The starting design is a helical minibinder of 80 residues, set against a TetR-like C-terminal domain-containing protein from Streptomyces.

Target sequence: MELEDTGDLRHDLVDYLVVLADLLSTTTGRAMQRVIQSARENPEVALPVNRIFEQRLASLQQVVDHAVARGELPPVDGYFLAEMLTGPVHLYVSRGLHPFTRAEAERITDVVLAGPRHTAG

Starting binder: MSSKEKVKEAADRLIEDVAQYLEKNGNDGDDGSDYIDDLVEKENESFEDFLSLFFDDDDDEDTPKLGKAVVKAIIDELKQ

Predicted structure:
């Protein structure tokens, strides 16, 4: 699952979150989430789980760096940004109270991007 | 095919394969381990397509371990 870099950071992040939520909402995706959450207790999967997160971080870092170079976003901690973006998606899906829609992805993305813009220095 | 369509299609195919296996072989004390090993050994198309969503062409040793754990979790969920 790749994060596209179209030159529009907000759009690219929203699309990524929608795809992530759709995956996590499937039976297969929920099973994957349970395996990821148990990785501390199951060393057989700890390495590949860590590698998924490393690959996700690397992809986001690149897209963020390009957005910073364009002046779209101030310099930020891309690792922290990635965690703030994707963490709420996992929570929304795991609770299962209502479907995660594009509106939720936009809301999360807007909140997360507002932080760097407010604290820009 | 978009990333969203590829993700959904791969996830749906894997679920169908597991569900079909359980329909024919479930409820006899079988934990699915032979089936899971066979998915890896024969490079089952739906299993491999699912794994390719998360891993590039790097380490074969670790990727199957995650895939096996996911399929086992699917089996457990479908048996509920």
């Amino acid at each position: 699952m790749e994060l596209e870099d179209t030159g529009d950071l907000r759009h690219d992040l929203v699309d990524y979150l929608v795809v992530l939520a759709d995956l996590l909402s499937t039976t297969t995706g929920r099973a994957m989430q349970r395996v990821i959450q148990s990785a501390r207790e199951n060393p057989e999967v700890a390495l590949p789980v860590n590698r998924i997160f490393e690959q996700r971080l690397a992809s986001l870092q690149q897209v963020v760096d390009h957005a910073v170079a364009r002046g779209e976003l101030p310099p930020v901690d891309g690792y922290f940004l990635a965690e703030m973006l994707t963490g709420p998606v996992h929570l929304y899906v795991s609770r299962g109270l209502h479907p995660f829609t594009r509106a939720e992805a936009e809301r999360i993305t807007d909140v997360v991007l507002a932080g760097p813009r407010h604290t820009a220095g | 095919m978009s990333s969203k369509e590829k993700v959904k299609e791969a996830a749906d195919r894997l679920i169908e394969d597991v569900a079909q296996y359980l329909e024919k072989n479930g409820n006899d004390g079988d934990d699915g381990s032979d089936y899971i090993d066979d998915l890896v050994e024969k490079e089952n198309e739906s299993f491999e397509d699912f794994l390719s969503l998360f891993f590039d062409d790097d380490d074969d040793e670790d990727t199957p371990k995650l895939g096996k754990a996911v399929v086992k979790a699917i089996i457990d969920e479908l048996k509920q």

The binder's first helix lies along target D22, L23 and T26 to T28. Binder F50 and F54 in the third helix, with F55 in the following loop, cover a largely nonpolar surface that includes target M32, P48 and I52. The fourth helix runs from target P48 past V35 to R30 and R34, which pair with binder E77.

All structures and binding changes here are computed, not measured. Each variant mutates the template, the best binder so far, which stays in place unless a variant improves on it.

We begin with K to M at position 4, A to I at 11 and L to Y at 66. Predicted binding strength seems lower than for the template. The variant has no reliable placement, so its contacts are unknown. Methionine cannot keep the salt bridge to target D22, and tyrosine may crowd target V45 and P48, but the effects cannot be separated.

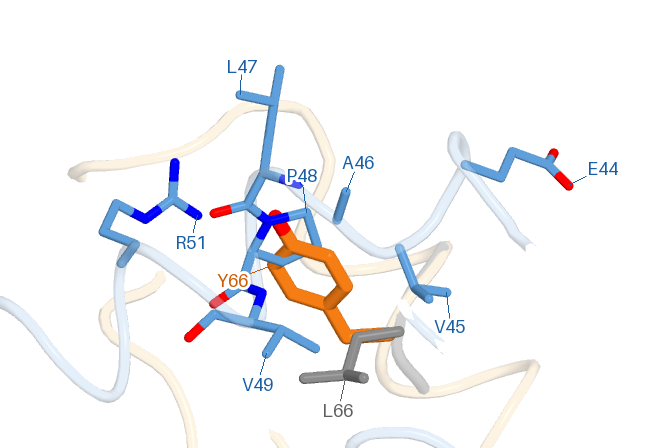
L to Y at position 66, overlaid on the template's pose near target V45 and P48, with the old side chain gray, the new one orange and target residues blue. These views use one predicted model apiece and draw its polar contacts as dashes; the discussion ignores those that don't recur across predictions.

I to V at position 74 appears inconsequential for predicted binding. Isoleucine rests against target T28, while the shorter valine only grazes T27, T28 and A31. Binder L66 also trades target V45 for I52. The extra carbon at 74 seems to contribute little.

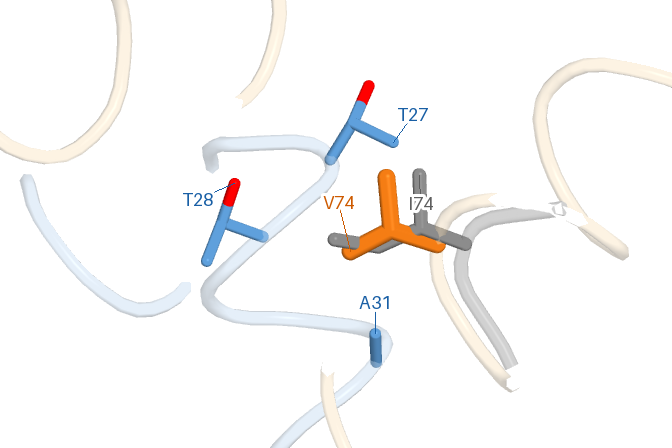
I to V at position 74, with target T27, T28 and A31.

After V to M at position 7, A to V at 69 and V to K at 70, the binder is predicted to hold the target far more loosely than the template does. No convincing complex emerges. The original residues touch target L23, V35 and M32, respectively, and a lysine charge beside nonpolar M32 is one plausible cost.

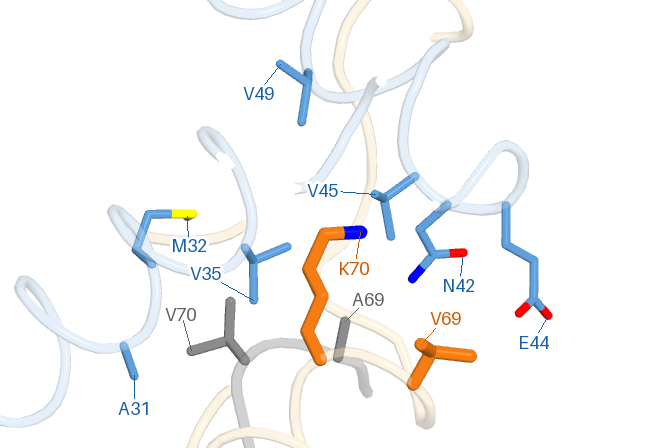
V to K at position 70 and A to V at 69, overlaid on the template's pose near target M32 and V35.

With A to Q at position 11, A to P at 69 and I to L at 74, computed binding strength seems lower than the template's. The pose is uncertain. Proline lacks the backbone NH that a helix needs, so it may distort the binder where it meets target V35.

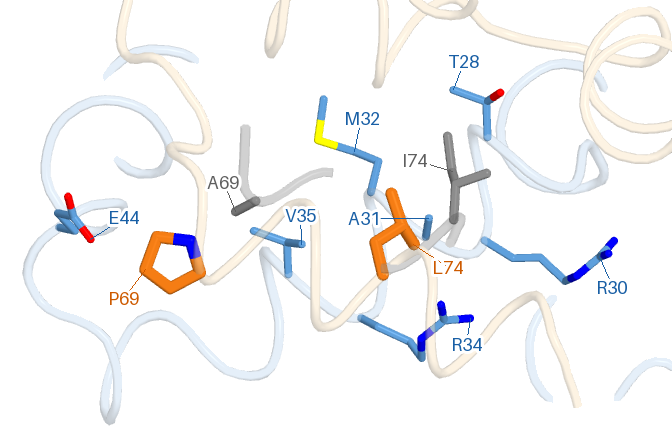
I to L at position 74 and A to P at 69, overlaid on the template's pose near target T28 and V35.

Together, D to K at position 62, A to W at 73 and E to H at 77 appear detrimental to predicted binding. The docking is too doubtful to read. Tryptophan may not fit where alanine meets target A31, and histidine gives up the negative charge that pairs with target R30 and R34.

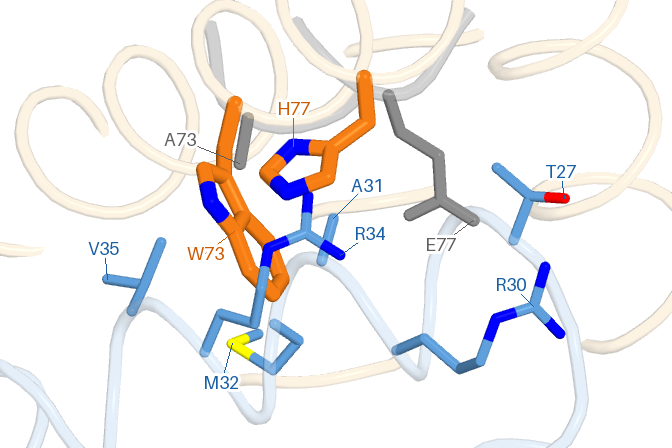
A to W at position 73 and E to H at 77, overlaid on the template's pose near target R30, A31 and R34.

After E to N at position 48, the modelled binder holds on more tightly than the template does. Neither residue touches the target consistently. Elsewhere, binder V7 gains target V19, and binder D58 loses its salt bridge to target R51. These contacts do not clearly explain the gain. N48 joins the template.

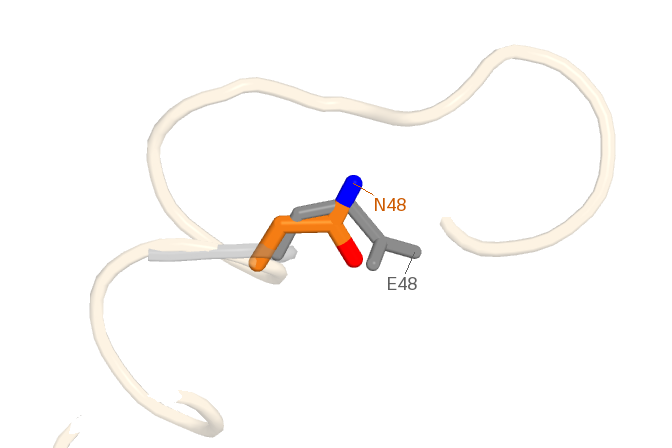
E to N at position 48, with no target residue near enough to draw.

For A to M at position 11, L to D at 14 and F to L at 55, predicted binding strength seems far lower than the template's. No dependable pose is found. Leucine offers less surface to target P48, R51 and I52 than phenylalanine does, and aspartate puts a charge where leucine brushes target T28. Either could hurt, as could the added bulk at 11.

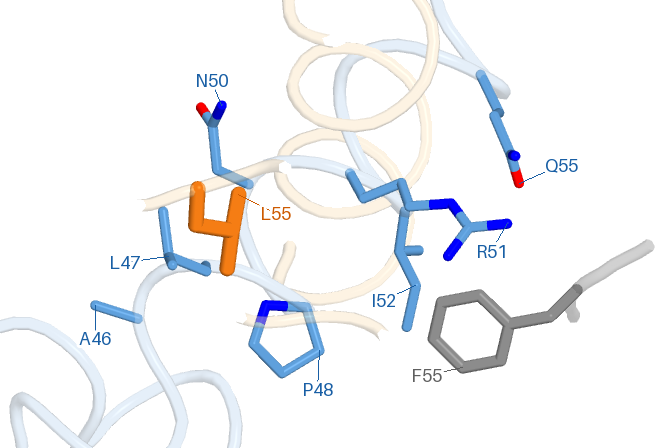
F to L at position 55, overlaid on the template's pose near target P48, R51 and I52.

The combination of S to M at position 3, K to R at 4 and D to E at 76 appears beneficial to predicted binding. Serine only skims target V19, whereas methionine lies against target M1. Lysine touches target D22; arginine forms a salt bridge with it and also reaches V18 and V19. Position 76 has no lasting contact, and binder L66 loses target M32. Broader coverage by the first helix may explain the gain, and all three mutations carry forward.

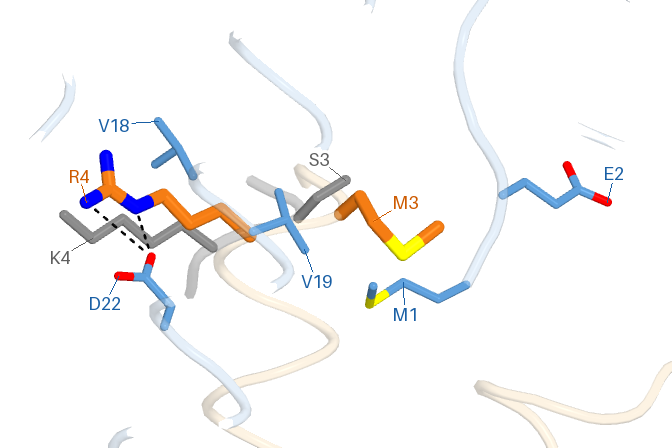
K to R at position 4 and S to M at 3, with target M1, V18, V19 and D22.

After M to W at position 3, D to Y at 56 and L to M at 66, the predicted hold is much looser than the template's. The binder has no trustworthy position. Removing the aspartate near target E2 should ease repulsion, but any benefit may be outweighed by disturbed packing at target M1, P48 and I52.

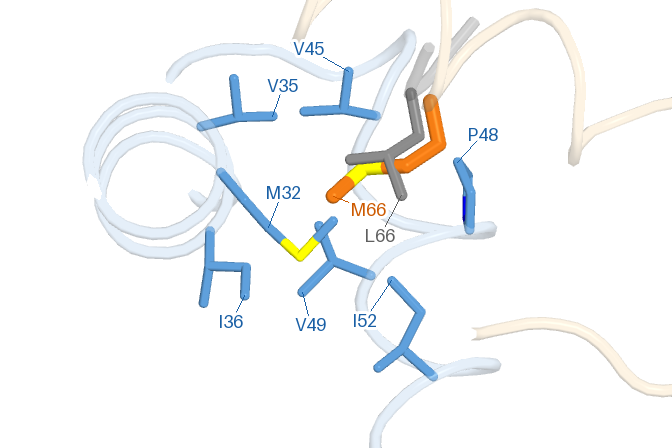
L to M at position 66, with target V45, P48 and I52.

With R to V at position 4, F to L at 54 and I to N at 74, expected binding strength falls far below the template's. The arrangement is unresolved. Valine cannot pair with target D22, leucine replaces a ring spanning target L23, M32 and I52, and asparagine removes a nonpolar partner for target T28. Any of these could contribute.

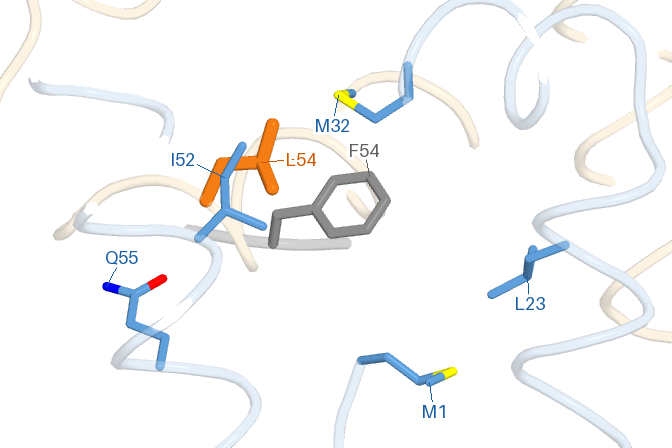
F to L at position 54, with target L23, M32 and I52.

As a set, A to Q at position 11, I to L at 15 and K to E at 24 appear neutral for predicted binding. Glutamine hydrogen-bonds to target T26 and the L23 backbone, but alanine's backbone bond to target T28 goes. Leucine keeps target T27 and loses T28, position 24 stays off the interface, and binder V7 loses target M1. Gains and losses may cancel.

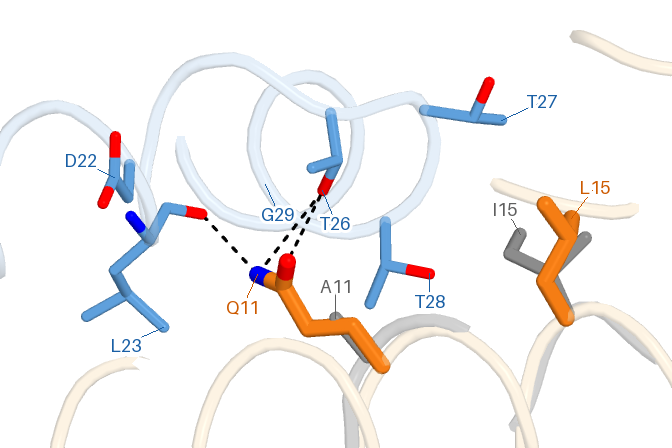
A to Q at position 11 and I to L at 15, with target L23, T26, T27 and T28.

After A to N at position 11, I to T at 15 and L to I at 53, the modelled binder holds about as tightly as the template does. Asparagine adds hydrogen bonds to target L23 and T26, and threonine bonds to target T28 where isoleucine only packed. Position 53 keeps its backbone bond to target M1, though binder V7 loses M1. New hydrogen bonds may merely replace those these groups would make with water.

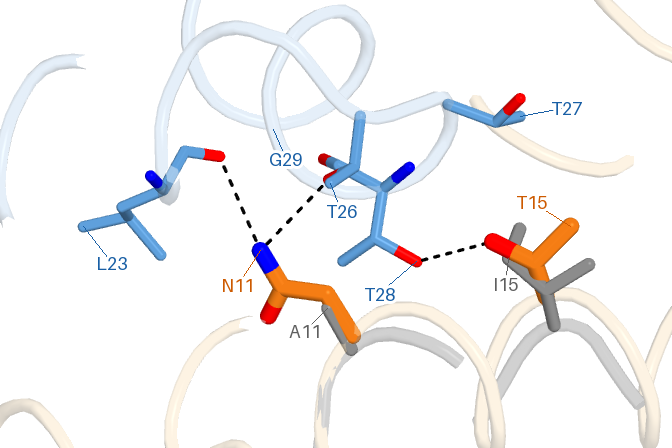
A to N at position 11 and I to T at 15, with target L23 and T26 to T28.

For F to M at position 55 alone, predicted binding strength seems lower than the template's. Phenylalanine covers target P48 and I52, while methionine here keeps only I52, and binder R4 loses some contact with target D22. A flat, rigid ring probably suits this patch better than a flexible chain.

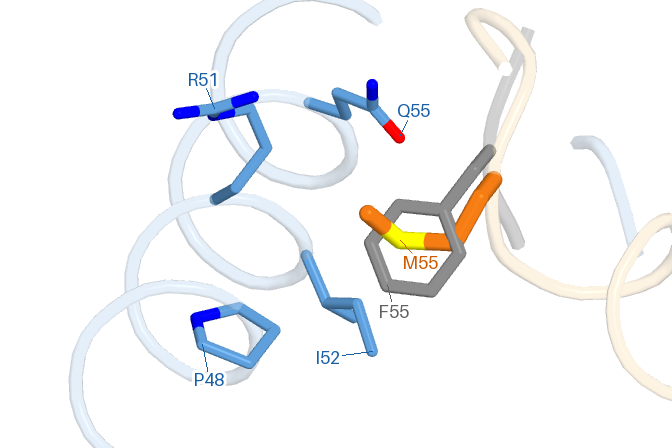
F to M at position 55, with target P48, R51 and I52.

Pairing E to A at position 9 with I to L at 15 appears to help predicted binding. Position 9 has no persistent target contact, leucine keeps target T27 but drops T28, and binder R4 loses packing against target D22. The contacts leave the gain unexplained, though both new residues are good helix formers. Both enter the template.

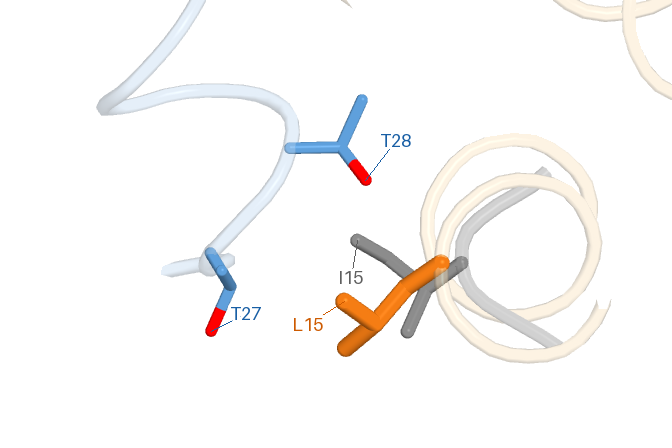
I to L at position 15, with target T27 and T28.

After A to Q at position 11, F to M at 55 and D to S at 62, the computed hold is far looser than the template's. Glutamine hydrogen-bonds to target L23, T26 and T28, methionine retains target P48, R51 and I52, and position 62 shifts from target L47 to P48. Binder R4, L66 and V70 even gain contacts. None of this accounts for the drop, a reminder that more contact need not mean a better interface.

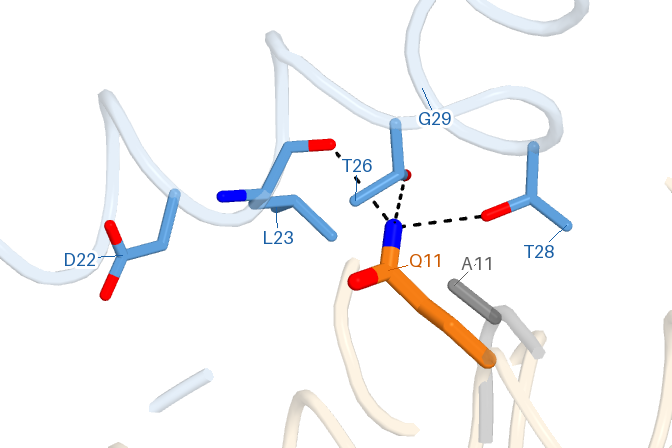
A to Q at position 11, with target L23, T26 and T28.

For V to N at position 70 alone, predicted binding strength seems far lower than the template's. Valine sits against target M32, whereas the asparagine variant cannot be placed with any certainty. As with the earlier lysine, a polar group probably fits poorly against this nonpolar surface.

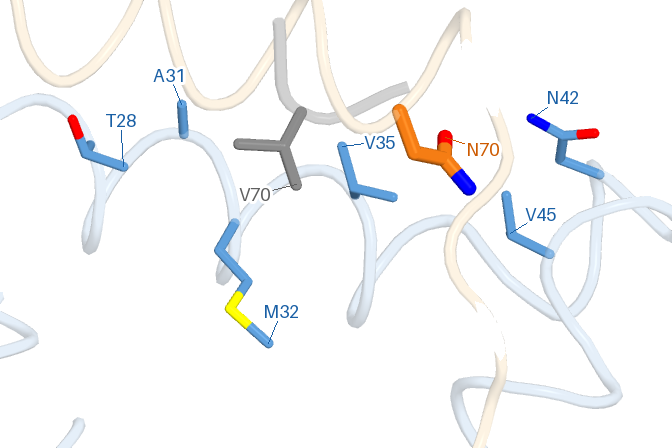
V to N at position 70, overlaid on the template's pose near target M32 and V35.

On its own, A to Q at position 11 appears detrimental to predicted binding. Glutamine keeps alanine's contacts with target T26 and T28 and adds hydrogen bonds to T26 and the L23 backbone, while binder V70 gains target V35. The contacts do not explain the loss; burying and ordering a long polar side chain may cost more than its bonds return.

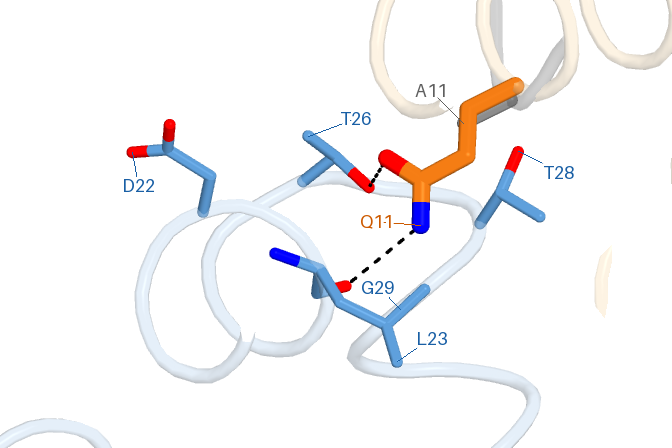
A to Q at position 11, with target L23, T26 and T28.

After R to M at position 4, F to L at 50 and A to G at 69, the binder is expected to hold far more loosely than the template does. No credible pose results. The mutations remove the charge facing target D22, the ring against T28 and M32, and the methyl group against V35, so no single cause can be assigned.

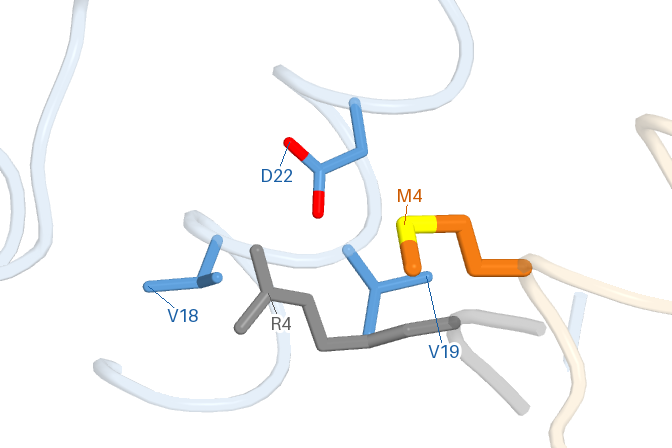
R to M at position 4, with target V18, V19 and D22.

The best design overall carries M3, R4, A9, L15, N48 and E76. It is predicted to bind far better than the start, with a confidently modelled interface.

Final binder: MSMREKVKAAADRLLEDVAQYLEKNGNDGDDGSDYIDDLVEKENESFNDFLSLFFDDDDDEDTPKLGKAVVKAIIEELKQ

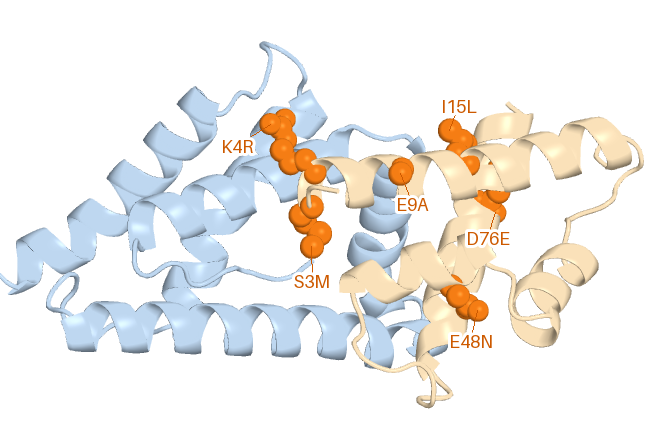
The final complex, with the target pale blue, the binder pale orange and side chains that differ from the start as orange spheres.

For this target, the predictions favor a nonpolar center, with binder F50, F54, F55, L66 and V70 covering target M32, P48 and I52. Single mutations support a nonpolar side chain at 70, an aromatic ring at 55, and alanine over glutamine at 11, where the binder backbone bonds to target T28. Position 74 accepts isoleucine or valine.

The remaining preferences rest on grouped mutations and modelled contacts. The first helix favors nonpolar M3, V7 and L15, with R4 pairing with target D22. Small alanines at 69 and 73 fit against target V35 and A31, and acidic binder D60 and E77 meet target R51 and R34. The predictions argue against polar groups facing target M32, trimming the phenylalanines, giving up the salt bridges to target D22 and R34, and enlarging a small side chain just to add hydrogen bonds.